# A minibinder for a Campylobacterales ferredoxin, substitution by substitution

The binder covered a patch of β-strands and adjoining loops on a ferredoxin from Campylobacterales. On this surface, methionine, isoleucine and phenylalanine side chains lay among polar and charged neighbours.

Target sequence: MFKIVVQDRCACFIKSDLENNLEFSSKDDALTKAIEMKNIMNRSFCKKHSFELQEMFNNFIIKFYKEEQKTYCCGNGCCM

Starting binder, a helical protein of 90 residues: SEEDIVRRMRRNRERLRTFFAILMNYAESDEDRRILERYDRLVRAGDERVIRKAVKIYRRAEEMAERNGGSLSPEDARELFREMKRELAQ

Structure prediction before any mutation:
């Protein structure tokens, strides 16, 4: 049994038609859906957050991609 | 190096928080949810004692999952909740 778990549920997710805790008997089906969901969230949400996919205990977890949001860019032009 | 150690510690805490999020789906009572929330709060705060307890529990979860095709069973999750409660009582 494979599940898709949205760990970081922002306001955009709560307002969306996307479901949390979807279950699948096939790993390929779960992965395909998880990638589809992640891509929808990255393209259609407010873009203040980026989402990544992680696998743990046969769960596909969609969560904030914090390293991508780590802006520091203080050198000459590196912040651009 | 210190930078590598800090980065590893942060990654470990993030892994534990994901583990708690998965266990939340196995919660059957408000007590289960409160224990997970407490672990999550203390791990986020960097409480070393609780982080060590959580790592111990995570390792046990890995052993259980290995014998169960990579998944945690509801029964294994119940045992993990009992261990989490027991460890915080110490």

Every structure was computed, and every effect came from comparing predicted interfaces rather than from measurement. Each design was made from the best one so far, called the template.

## F19I, A21Q, A65Y and S71H

In the starting binder, Phe19 and Ala65 rested against target Phe57, Ala21 touched target Gln7, and Ser71 hydrogen-bonded to target Asn58. The variant was predicted to lose affinity. It could not be placed reliably on the target, perhaps because reshaping two side chains around Phe57 spoiled the fit.

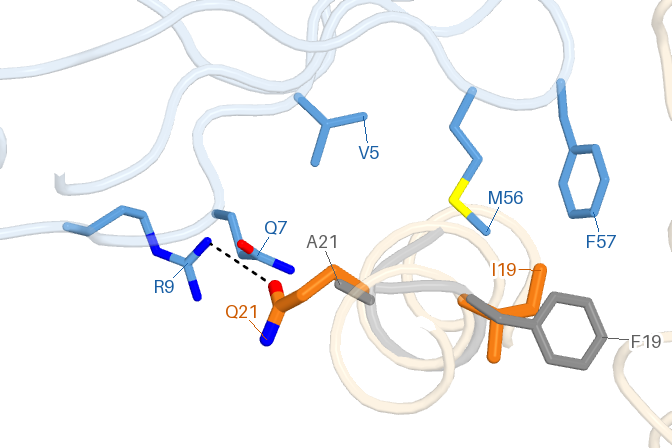
A21Q and F19I, with old side chains in gray, new ones in orange, and target residues including Gln7 and Phe57 in blue. Throughout, dashed lines are the polar contacts of just the one model drawn; a bond that most other predictions lack is treated as absent in the text.

## E14I, A21E, G70E and L72I

Binder Ala21 and Leu72 touched target Gln7 and Phe57 respectively, while Glu14 and Gly70 only grazed the target. Given these substitutions, the binder was expected to bind worse. No dependable pose emerged to show which was responsible.

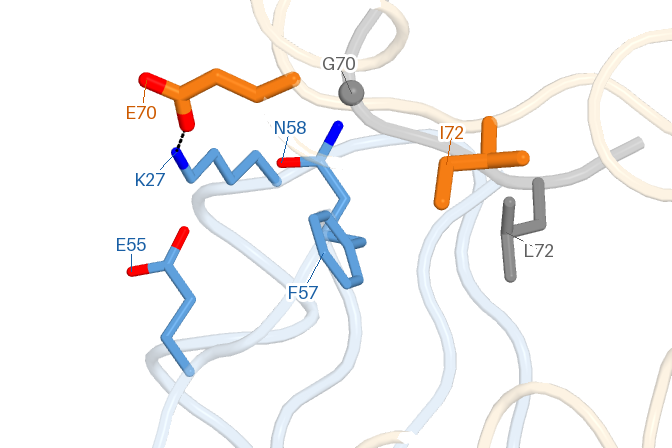
G70E and L72I near target Glu55, Phe57 and Asn58.

## N12T, A21T, L72P and P74Q

Binder Ala21, in helix 1, lay against target Gln7, and loop residue Leu72 against target Phe57; Asn12 and Pro74 had no lasting contacts. As a result of these substitutions, predicted affinity increased, and this design became the template.

Thr21 added a hydrogen bond to Gln7, which a methyl side chain cannot make, and Pro72 stayed against Phe57. Binder Arg17 gained a salt bridge to target Asp8, Ser71 traded its Asn58 bond for contact with Phe57, and Arg15 drew back from target Met56. The new polar contacts plausibly helped, although no substitution was tested alone.

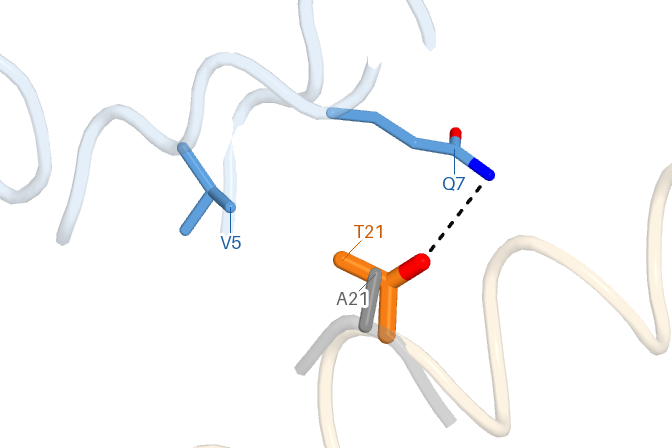
A21T beside target Val5 and Gln7.

## E14K, R17Q, I22V and G70D

Binder Arg17 paired with target Asp8, and Ile22 covered target Met56, Asn59 and Ile61; Glu14 and Gly70 were peripheral. Set against the template, the variant's modelled affinity came out far behind. Its placement was uncertain, but neutral glutamine could not have kept the salt bridge, which may have contributed.

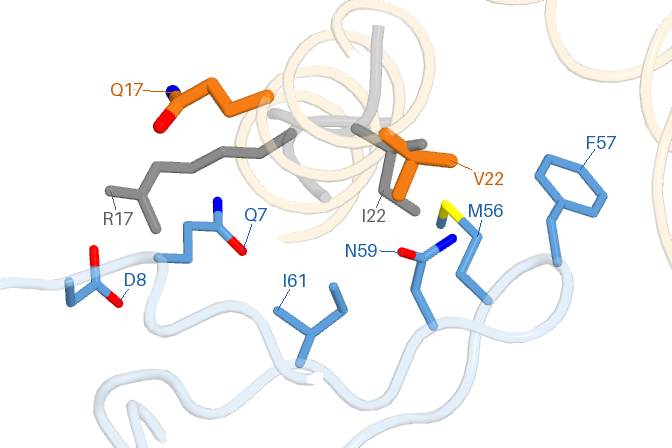
I22V and R17Q with target residues including Asp8, Met56 and Ile61.

## S29D, R44E, A45G and E75A

None of these binder residues, spread over a loop and helices 2 and 4, consistently touched the target. The variant was predicted to keep roughly the template's affinity and was not carried forward. The replacements made no steady contacts either, which probably explained the tolerance.

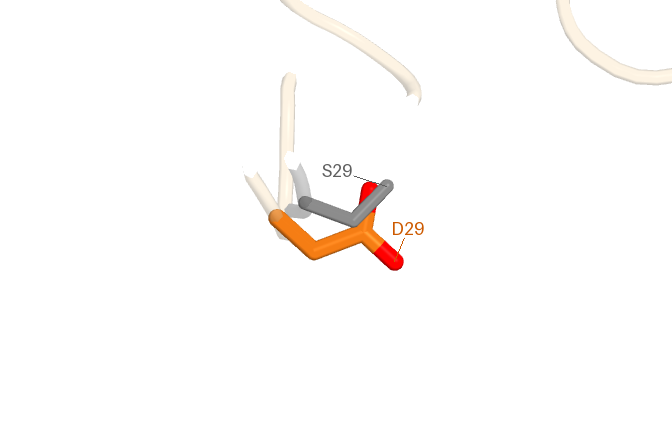
S29D, with no target residue near enough to draw.

## D4A, T12L, T21A and P72L

Binder Thr21 hydrogen-bonded to target Gln7 and Pro72 leaned on target Phe57, whereas Asp4 and Thr12 lay outside the interface. With these changes, the binder was expected to bind less well. Restoring Ala21 and Leu72 came with loss of that hydrogen bond and the Arg17 salt bridge, while binder Ser71 returned to target Asn58. This suggested that the earlier gain involved position 21, position 72 or both.

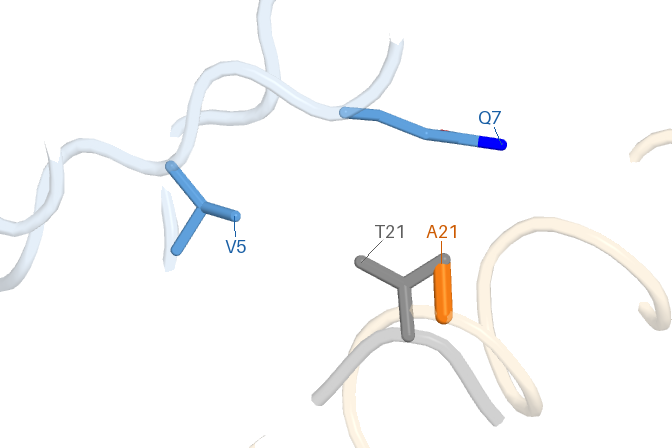
T21A beside target Val5 and Gln7.

## E62Q

Glu62, in the binder's third helix, lay against target Phe57. After this substitution, computed affinity held about level, and the template stayed. Gln62 made the same contact, so the ring apparently had little use for the charge.

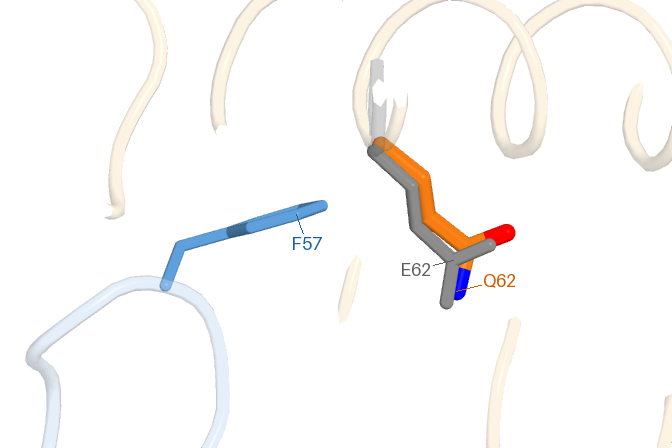
E62Q next to target Phe57.

## D4A, T21A, P72L and M84F

Binder Thr21 and Pro72 met target Gln7 and Phe57; Asp4 and Met84 had no steady partner on the target. The variant's predicted affinity came out behind the template's. The hydrogen bond from position 21 and the Arg17 salt bridge vanished again. This strengthened the case for Thr21 and Pro72, without separating them or excluding an effect of D4A.

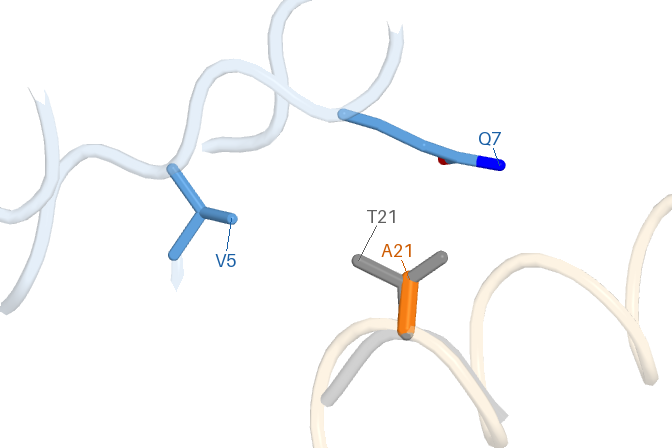
T21A with target Val5 and Gln7.

## T18N

Thr18, in binder helix 1, hydrogen-bonded to target Gln7 and sat over target Met56 and Ile61. The T18N variant was predicted to gain affinity and became the template.

Asn18 kept those contacts and added hydrogen bonds to target Gln54 and Lys63. Binder Arg17 now also engaged Gln7, and Ile22 reached target Phe57. Here the credit belonged to a single substitution. Asparagine's amide extends farther than threonine's hydroxyl and has separate donor and acceptor groups, which probably suited this cluster of polar partners.

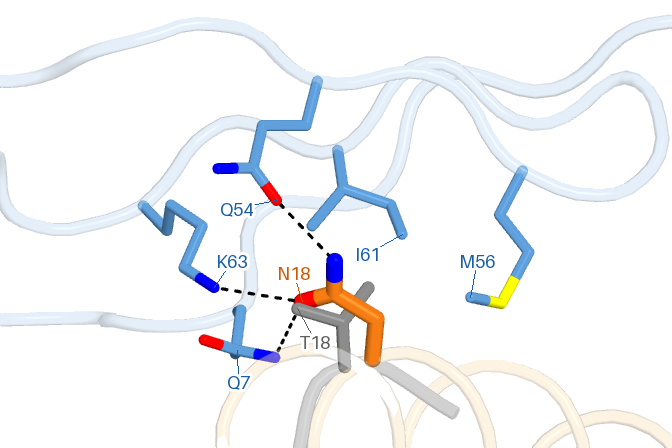
T18N among target Gln7, Gln54, Met56, Ile61 and Lys63.

## R15F, R17T, N18T and A61R

Binder Arg17 and Asn18 held the polar network around target Gln7, Ala61 touched target Phe57, and Arg15 brushed target Met56. Given these substitutions, the binder was expected to bind far worse. There was no trustworthy pose, but a weakened network and a bulky arginine beside Phe57 were both plausible causes.

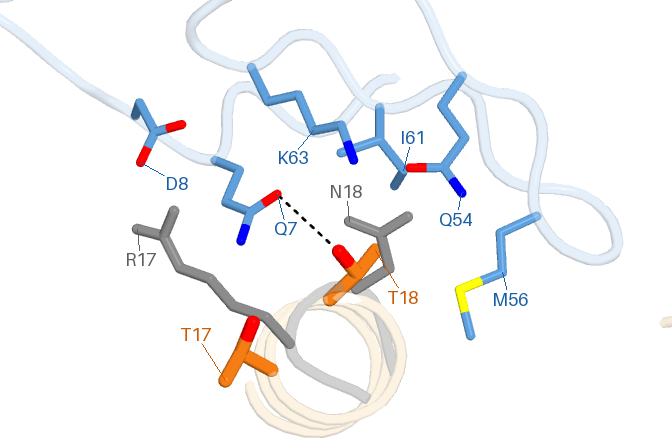
N18T and R17T with target residues including Gln7, Asp8, Gln54 and Lys63.

## N18T, I22V, I35V and Y58F

Binder Asn18 bonded to target Gln7, Gln54 and Lys63. Ile22 and Tyr58 both touched target Met56 and Phe57, while Ile35 lay off the interface. As a result of the substitutions, predicted affinity decreased sharply.

Of those bonds, Thr18 kept only the one to Lys63. Val22 lost contact with target Ile61, and binder Asn25 lost its bond to target Asn21. New contacts, including a salt bridge from binder Arg7 to target Glu68, did not compensate. Reversing T18N probably accounted for part of the drop.

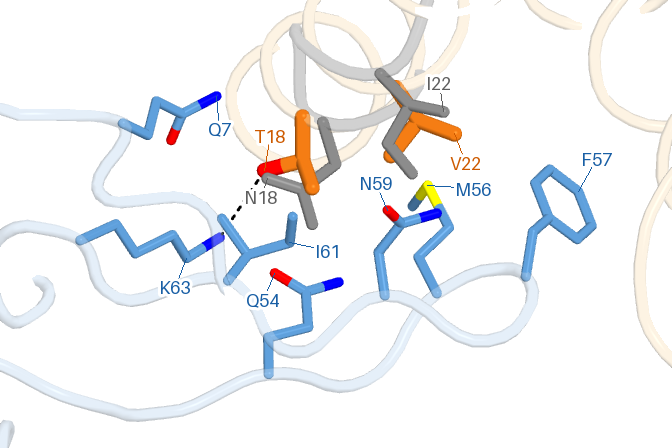
N18T and I22V with target residues including Gln7, Gln54, Ile61 and Lys63.

## R10E, R17S, G69H and P72V

Binder Arg10 lay against the like-charged target Lys66, and Arg17 engaged target Gln7 and Asp8. In the binder's loop, Gly69 bonded through its backbone to target Asn58, and Pro72 touched target Phe57. Against the template, modelled affinity came out behind.

His69 and Val72 preserved their predecessors' contacts, and Glu10 made no steady one. Ser17 still bonded to Gln7 but offered Asp8 no salt bridge, and binder Asn18 lost its Gln7 bond. Those losses, with thinner packing around Phe57, may have explained the decline.

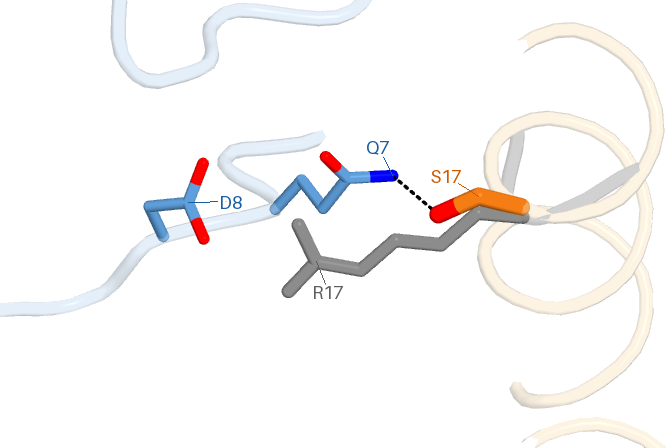
R17S beside target Gln7 and Asp8.

## E14Q, N18W, I22S and A61N

Binder Asn18 and Ile22 covered target Met56 and Ile61, binder Ala61 met target Phe57, and Glu14 skimmed target Lys63. The variant was predicted to lose a great deal of affinity, and its position was unresolved. Tryptophan may have been too large for the polar cluster, and serine and asparagine poor partners for hydrophobic surface.

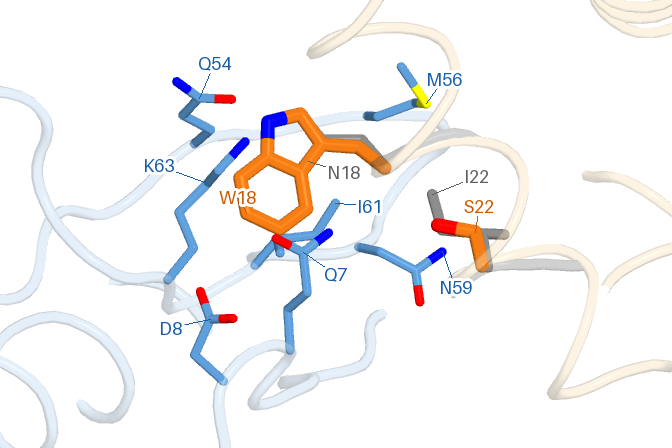
N18W and I22S, laid onto the earlier design's pose, with target residues including Gln7, Met56 and Ile61.

## R7Y, Y58N, A61I and A65V

Tyr58, Ala61 and Ala65 formed the face of binder helix 3 that met target Phe57; Arg7 had no stable contact. With these replacements, the binder was expected to bind much worse. No convincing complex formed. Removing an aromatic ring while adding branched side chains may have disrupted the space that held Phe57.

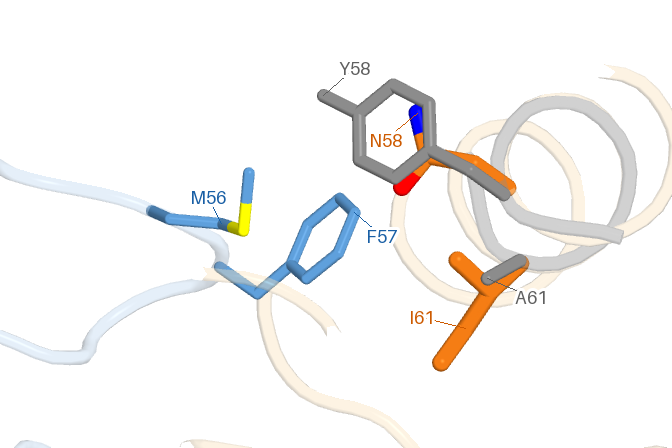
Y58N and A61I near target Met56 and Phe57.

## E14S, I22V, A54L and E75S

Binder Glu14 scarcely reached target Lys63, and Ile22 touched target Met56, Phe57, Asn59 and Ile61; Ala54 and Glu75 lay outside the interface. Following these substitutions, computed affinity increased, and all four were carried forward.

Ser14 hydrogen-bonded to Lys63, while Val22 gave up only Ile61. Binder Thr21 shifted its packing to target Val5, and Asn25 moved its bond from target Asn21 to Asn59. The serine bond and a small resettling of helix 1 may have helped. I22V had also appeared in two much poorer designs, showing how little a grouped result says about one member.

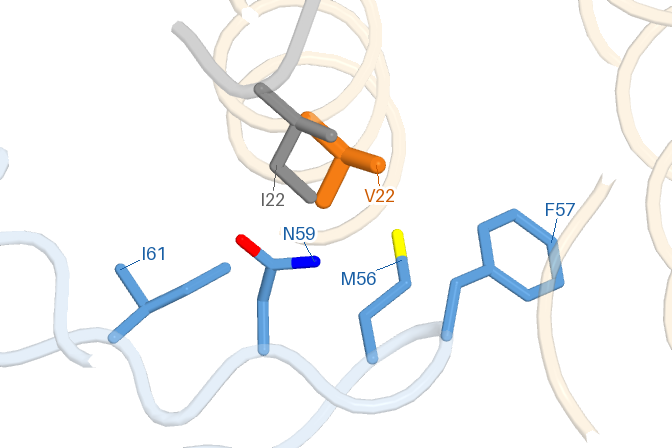
I22V among target Met56, Phe57, Asn59 and Ile61.

## Y58F

Binder Tyr58 lay against target Met56 and Phe57. The Y58F variant's predicted affinity came out about even with the template's, so tyrosine stayed. Phe58 kept both contacts, suggesting that the hydroxyl was dispensable.

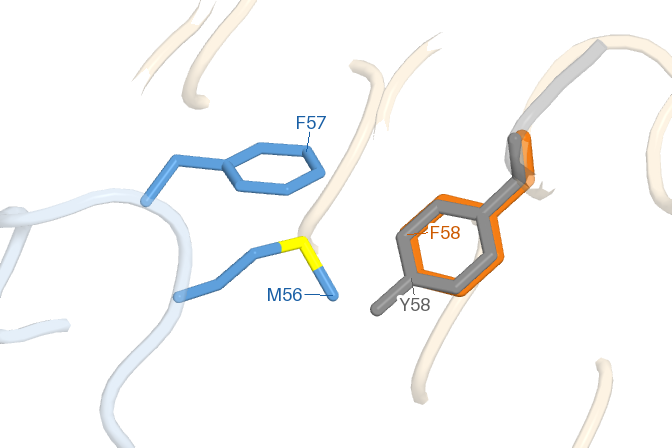
Y58F beside target Met56 and Phe57.

## The final design and the target's preferences

The best design carried N12T, E14S, T18N, A21T, I22V, A54L, L72P, P74Q and E75S. It was predicted to bind far better than the start, with a confidently modelled interface.

Final sequence: SEEDIVRRMRRTRSRLRNFFTVLMNYAESDEDRRILERYDRLVRAGDERVIRKLVKIYRRAEEMAERNGGSPSQSDARELFREMKRELAQ

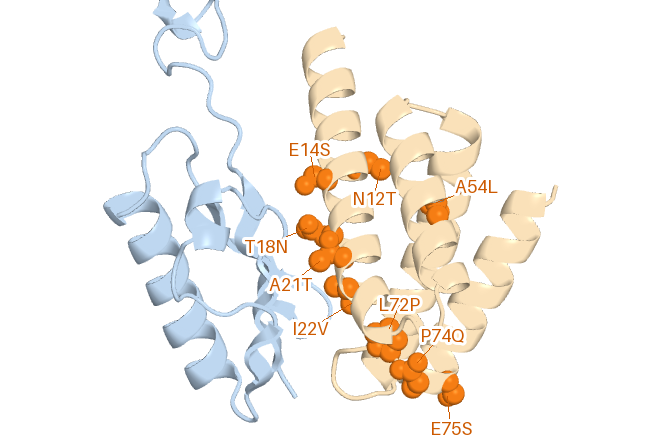
The final complex, with the target pale blue, the binder pale orange and side chains that differ from the start as orange spheres.

Along binder helix 1, the predictions favored polar side chains matched to their partners. The clearest case was Asn18, bonding to target Gln7, Gln54 and Lys63. Grouped substitutions also supported Arg17 opposite target Asp8, Thr21 beside Gln7 and Ser14 beside Lys63.

Around target Met56 and Phe57, they favored a close, largely nonpolar fit from the binder: Phe19, valine or isoleucine at 22, an aromatic ring at 58, small alanines at 61 and 65, and Pro72. Position 62 accepted glutamate or glutamine. The changes to avoid, judging from combined substitutions, were removing the charge at 17, replacing the amide at 18, putting small polar residues at 22 or 58, and adding bulk at 61 or 65.